Fitting a helical minibinder to a proline dipeptidase

This site on a proline dipeptidase from candidate-phyla bacteria mixes oily side chains with charged ones across strands and loops. How can two helices cover such a surface, when burying hydrocarbon is favorable but stripping water from a charge is costly? All structures and binding effects here are computational predictions, not measurements.

Target sequence: MIDWGVRYKGYVSDMTRTIAIGKPPSRLIKIYEIVREAQTLACEKAKAGMTGAELDAICRDYISQKGFGKYFIHSTGHGIGMEIHELPVIAPKHNAPLPVGSVITCEPGIYIPNLGGARIEDSLVLTAKGAINLSKMVSKKLLVL

Starting binder, 63 residues: NRRRLIKLLEFLKEQLAGLEKMFKKLEREPDTREYKRARPALKAMMAGRKRQIRQVERMIRRQ

Predicted structure:
Amino acid sequence: MIDWGVRYKGYVSDMTRTIAIGKPPSRLIKIYEIVREAQTLACEKAKAGMTGAELDAICRDYISQKGFGKYFIHSTGHGIGMEIHELPVIAPKHNAPLPVGSVITCEPGIYIPNLGGARIEDSLVLTAKGAINLSKMVSKKLLVL
Amino acid sequence: NRRRLIKLLEFLKEQLAGLEKMFKKLEREPDTREYKRARPALKAMMAGRKRQIRQVERMIRRQ
């Protein structure tokens, strides 16, 4: 899992891709695929005017429908900006609409104790009609080393 | 081992190439609030991947 942020003109933004070291068991491949589908669906449906709770539900409901909800132990994402502590949260019960131009992460994950986990993270800029996915042209294929 | 590091390096370079393609696409867009925010965020992501590439290149040289 490679996760990194850098500050540029006051922005901190991030992209994560999960990689495997050695051949992963089939159950880890399955959770990777579930995370990839949930994350892709949320990135495709995201738009300004949605709340953090609504956007989080796209990932959380999908992952829960697949049987792994209890292993999705964090928010789907958060806002990116100059002050991280004042940023919106993409999680249940966060009911404020996200304005046009919001920069947020979409980063669902599944983590199974004593087995492993997967997370895929893109950064999005919300528009009135959808989102600009800054990582749109970066593959989500699982790299096995 | 060295083979795994070379594969990781190629992976990171492909990621950077994807980000660079997106950046070129955004350069042609109007300078609205959304695209004003998108460009520096994407530049930050590109800078991060360039650092990771340099880090992996150093690790390969130590092999």

Each round edits the parent sequence, the best design so far.

Should I prioritize L42A with G48R? Yes, predicted binding rises greatly. On helix 2, Ala42 gives up most of leucine's contact with target Leu134, while Arg48 forms a salt bridge to target Asp14 where glycine had no steady contact. The charge pair is a plausible cause, though neither edit is tested alone. Both enter the parent sequence.

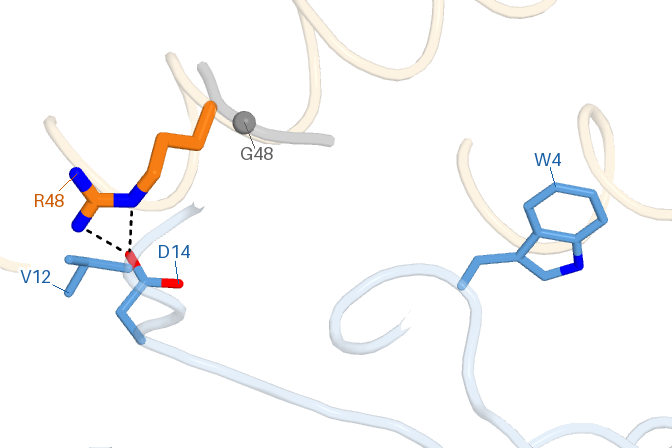
G48R near target Trp4, Val12 and Asp14, with the old side chain gray, the new one orange and target residues blue. The close-ups each come from a single predicted structure, whose polar contacts are dashed; the discussion ignores those that don't recur across predictions.

What is the impact of F11D with R49Y? Predicted binding strength drops sharply, and the parent stays. Its Phe11, on helix 1, rests against target Arg17, Ile19 and Leu143. Its Arg49, on helix 2, pairs with target Asp14 and hydrogen-bonds to the Met15 backbone. Aspartate should suit an oily patch poorly and tyrosine lacks arginine's charge, but the variant cannot be placed reliably enough to check.

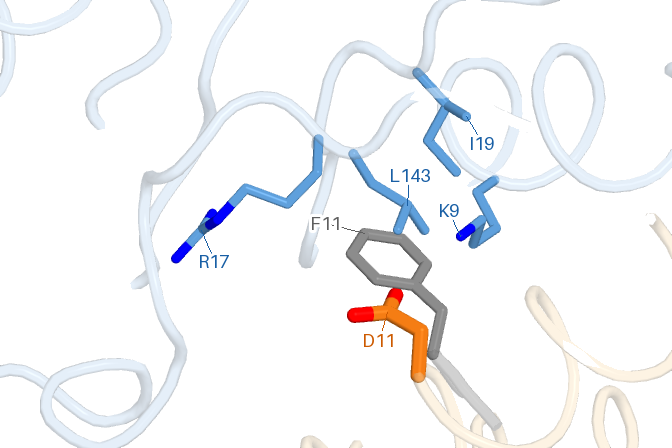
F11D near target Lys9, Arg17, Ile19 and Leu143.

Could you help me understand how F11I with R49Q affects recognition? It looks essentially the same in the model, so neither is kept. Ile11 retains only target Leu143, and Gln49 loses the salt bridge and hydrogen bond, just grazing target Met15. Binder Leu19 gains target Ser135. Apparently neither the ring nor this charge is indispensable.

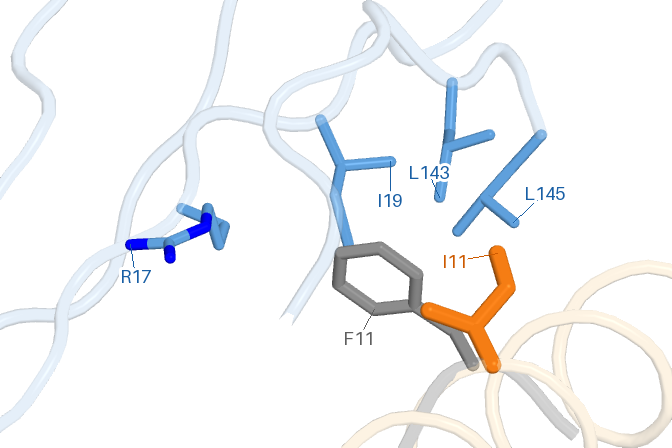
F11I near target Arg17, Ile19, Leu143 and Leu145.

Is L8F with R33M worth prioritizing? Not particularly; predicted binding is about unchanged, and the parent stands. Phe8 settles against target Ile19 and Met33 against target Val100, firming up marginal contacts. Binder Glu34 meanwhile trades target Ile132 for Val100. Extra nonpolar contact need not bring a net gain.

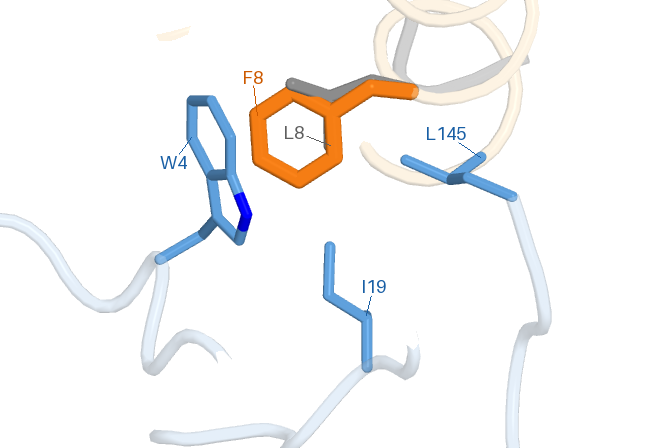
L8F near target Trp4, Ile19 and Leu145.

What impact do K21R and V56Q have? Predicted binding strength increases, and both join the parent sequence. Arg21 on helix 1 lies against target Met137, as lysine did, and position 56 on helix 2 has no steady target contact either way. The contacts do not explain the gain, though glutamine does generally favor helices more than valine.

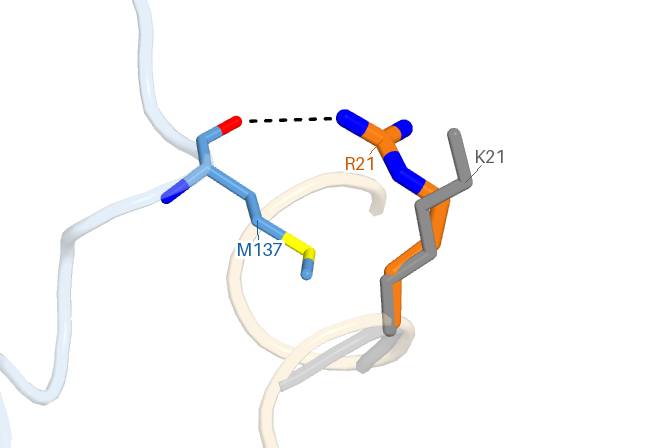
K21R beside target Met137.

How do K50R and R61A affect recognition? Modelled recognition is much the same, and neither is adopted. These helix 2 positions make no lasting target contact before or after, which may be why both a conservative swap and a lost charge are tolerated.

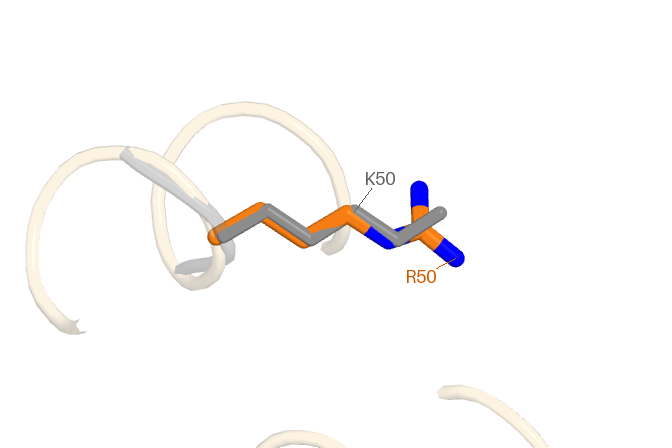
K50R, with no target residue close enough to draw.

Should R49Y with Q55W be a priority? No, predicted binding falls steeply, and both are dropped. Tyr49 still leans on target Met15 but loses arginine's backbone hydrogen bond and its bridge to Asp14. Position 55 stays off the target. Since glutamine shed the same bonds at little apparent cost, the bulky ring is a likelier culprit than the missing charge, although Trp55 may contribute.

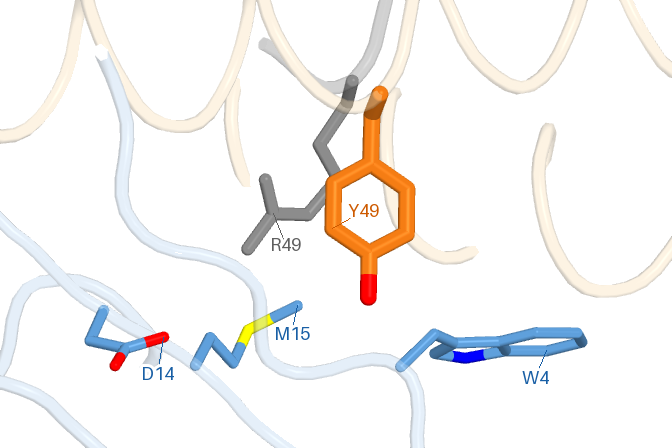
R49Y near target Trp4, Asp14 and Met15.

What do R21I and R33M do to binding strength? It is predicted to be largely unaffected, so the parent remains. Ile21 keeps arginine's contact with target Met137, suggesting that hydrocarbon is enough there. Met33 only brushes target Val100, which Arg33 contacts in this parent, and Gly101.

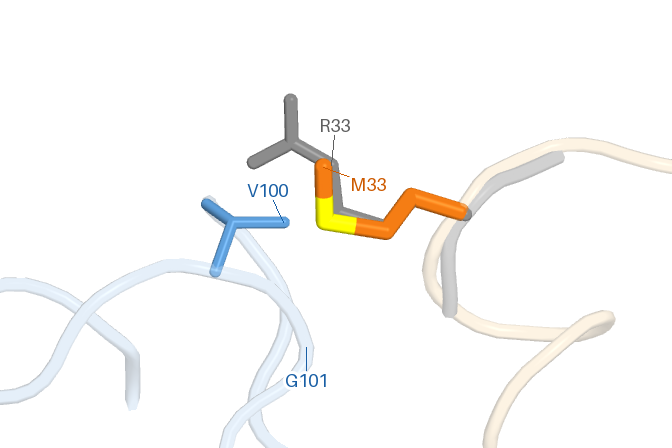
R33M near target Val100 and Gly101.

Could you explain the effect of M45K with R48Q on recognition? It suffers badly in the model, and the pair is discarded. Binder Met45 nestles against target Asp14, Ser123 and Leu134; lysine exchanges this for a hydrogen bond to Ser123. Gln48 gives up the bridge to Asp14, and binder Arg49 loses its own too. Burying a charge and breaking ion pairs could both be costly.

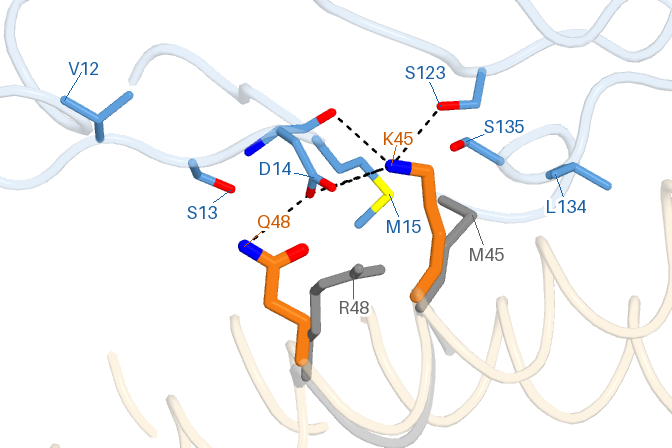
M45K and R48Q near target Ser13, Asp14, Met15, Ser123 and Leu134.

Should I prioritize M22Y with M45N? No, predicted binding falls far, and the parent is retained. Tyr22 on helix 1 adds target Ile132 and Lys136 to methionine's partners, Leu134 and Met137. The short, polar Asn45 keeps target Asp14 but loses Ser123 and Leu134. This again points to a need for nonpolar reach at 45, though the tyrosine could share the blame.

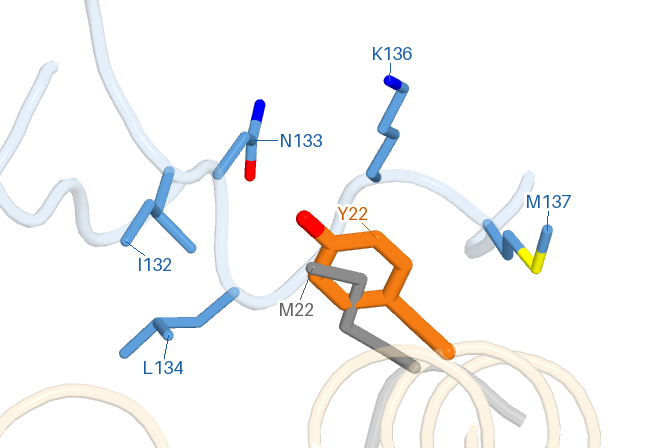
M22Y near target Ile132, Leu134, Lys136 and Met137.

What is the impact of F11W with R49K? Computed binding strength holds about level, and neither is carried forward. Trp11 covers target Arg17, Ile19 and Leu143, as phenylalanine did. Lys49 loses arginine's polar bonds and scarcely reaches target Met15. Like glutamine, it is flexible, which may be why it fits where tyrosine seems not to.

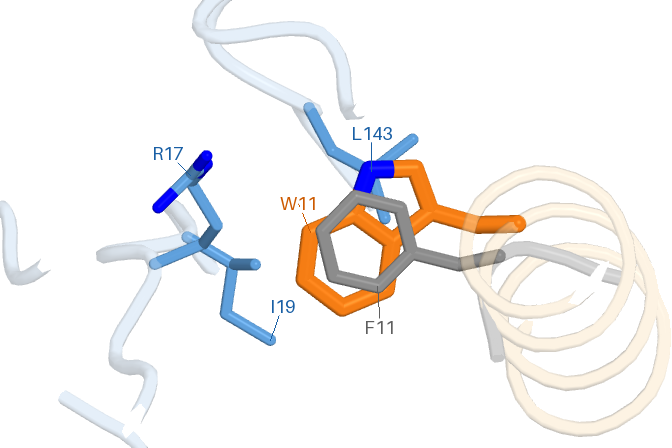
F11W near target Arg17, Ile19 and Leu143.

How does recognition respond to K25E with A41V? It is predicted to be essentially the same, leaving the parent in place. Glu25 keeps lysine's contact with target Met137 despite the reversed charge. Val41 reaches target Val103 and Leu134, where alanine only grazed the latter, yet the added packing brings no evident benefit.

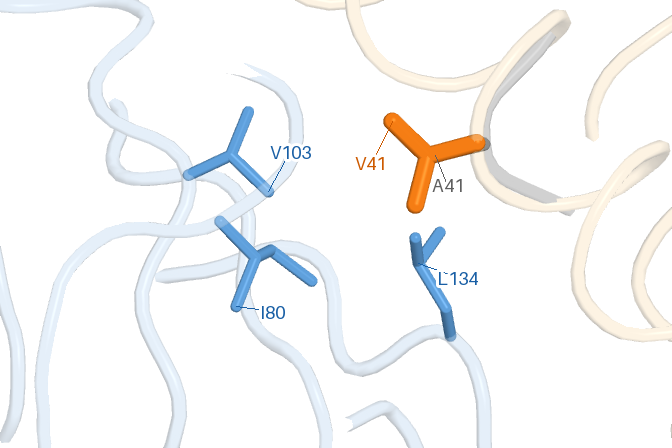
A41V near target Ile80, Val103 and Leu134.

Do K7V and Q55S deserve priority? There is no particular reason; predicted binding barely moves, and neither is kept. Val7, early in helix 1, adds target Leu143 to lysine's contact with Leu145, a reasonable match of oily groups. Ser55, like glutamine, makes no steady contact.

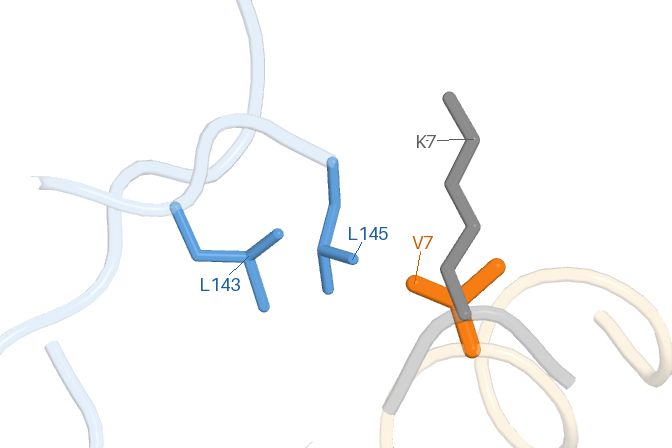
K7V near target Leu143 and Leu145.

What impact does P30G with Q56V have? Predicted binding strength decreases greatly, so the parent stays. Neither position holds the target, before or after, but binder Arg37 loses its hydrogen bond to the target Gly101 backbone, and binder Ala38 leaves target Val125. Glycine may loosen the loop between the helices, while Val56 undoes part of an earlier winning pair. Their shares cannot be separated.

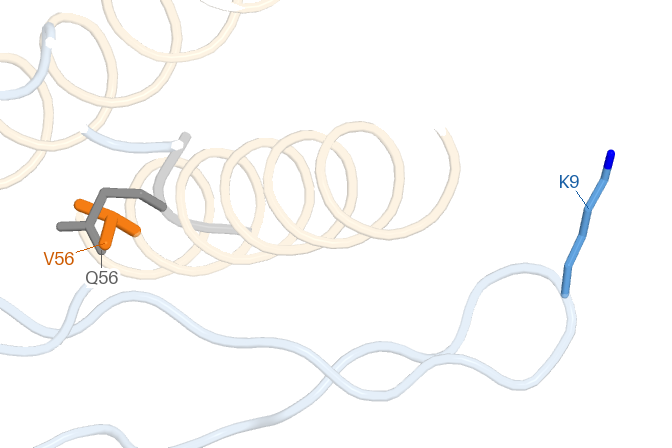
Q56V near target Lys9.

Could you help me see how L19I with E34A affects recognition? Modelled recognition hardly changes, and the edits are set aside. Ile19 shifts from leucine's partners, target Ser135 and Val138, to Met15. Ala34 only skims target Thr127 and Ile132, where glutamate rested, so that longer side chain seems dispensable.

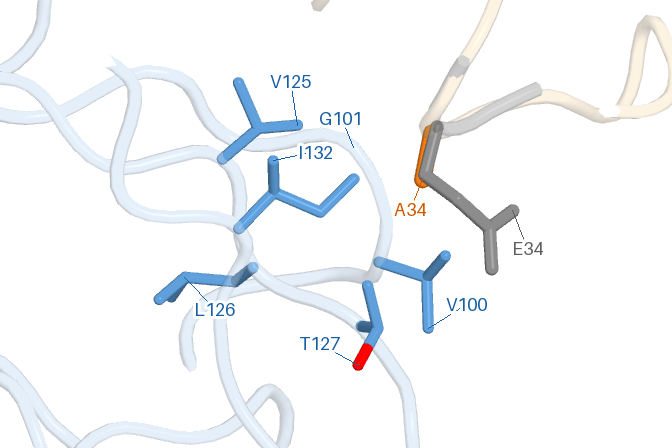
E34A near target Val100, Gly101, Val125, Thr127 and Ile132.

Should I prioritize F11Y with E34R? No, predicted binding falls, and neither is adopted. Tyr11 keeps target Ile19 and Leu143 but loses Arg17, while Arg34 leaves target Thr127 and Ile132 and just brushes Val125. Isoleucine and alanine tolerated similar losses, so the added hydroxyl or the long positive side chain may be the problem.

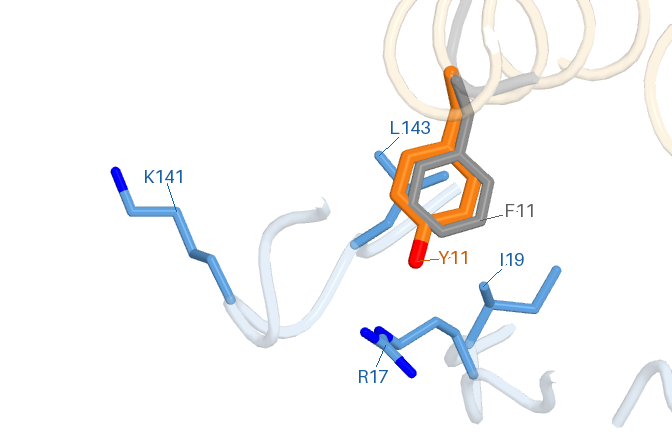
F11Y near target Arg17, Ile19, Lys141 and Leu143.

What do R4F and R48K do to binding strength? It is predicted to decrease, and the parent stands. Phe4 adds target Ile21 to arginine's contact with Leu145. Lys48 keeps a positive charge but loses the salt bridge to target Asp14. Arginine's longer reach and broad guanidinium group probably matter here, although Phe4 is not tested alone.

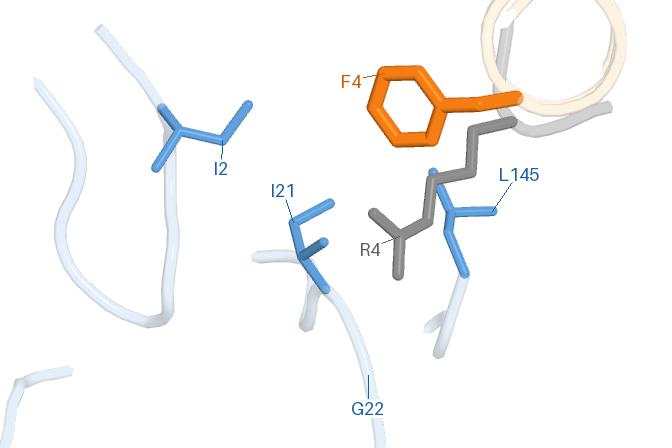
R4F near target Ile2, Ile21, Gly22 and Leu145.

The best design overall carries K21R, L42A, G48R and V56Q. It is predicted to bind far better than the start, with a confidently modelled interface.

Final binder: NRRRLIKLLEFLKEQLAGLERMFKKLEREPDTREYKRARPAAKAMMARRKRQIRQQERMIRRQ

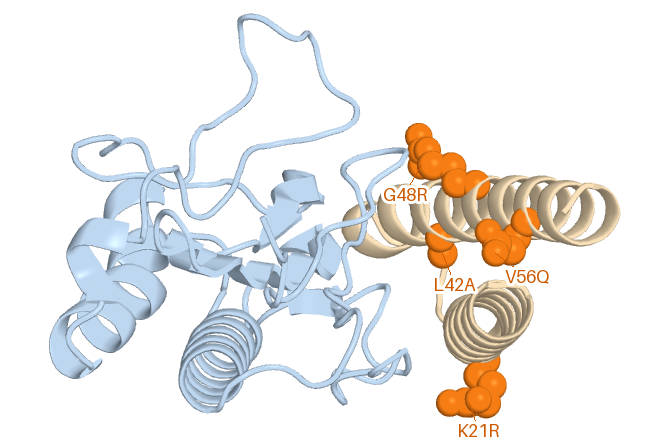
The final complex, with the target pale blue, the binder pale orange and side chains that differ from the start as orange spheres.

What does this target want from a binder? Since the edits come in pairs, each preference is an inference. On helix 2, the predictions favor arginine at 48 to pair with target Asp14, and methionine at 45 against target Ser123 and Leu134. Arg49 also engages target Asp14 and Met15, though glutamine or lysine is tolerated, and Arg37 holds the target Gly101 backbone. On helix 1, they favor a hydrophobic residue at 11 over the target's Ile19 and Leu143 patch, with Leu19 and Met22 covering the target stretch from Leu134 to Val138. Ala42, Pro30 and Gln56 are worth retaining.

The predictions argue against polar residues at 45, lysine or glutamine at 48 and tyrosine at 49, and more tentatively against aspartate or tyrosine at 11, tyrosine at 22 and arginine at 34. Extra hydrophobic contact at 7, 8 or 41 offers no clear predicted gain.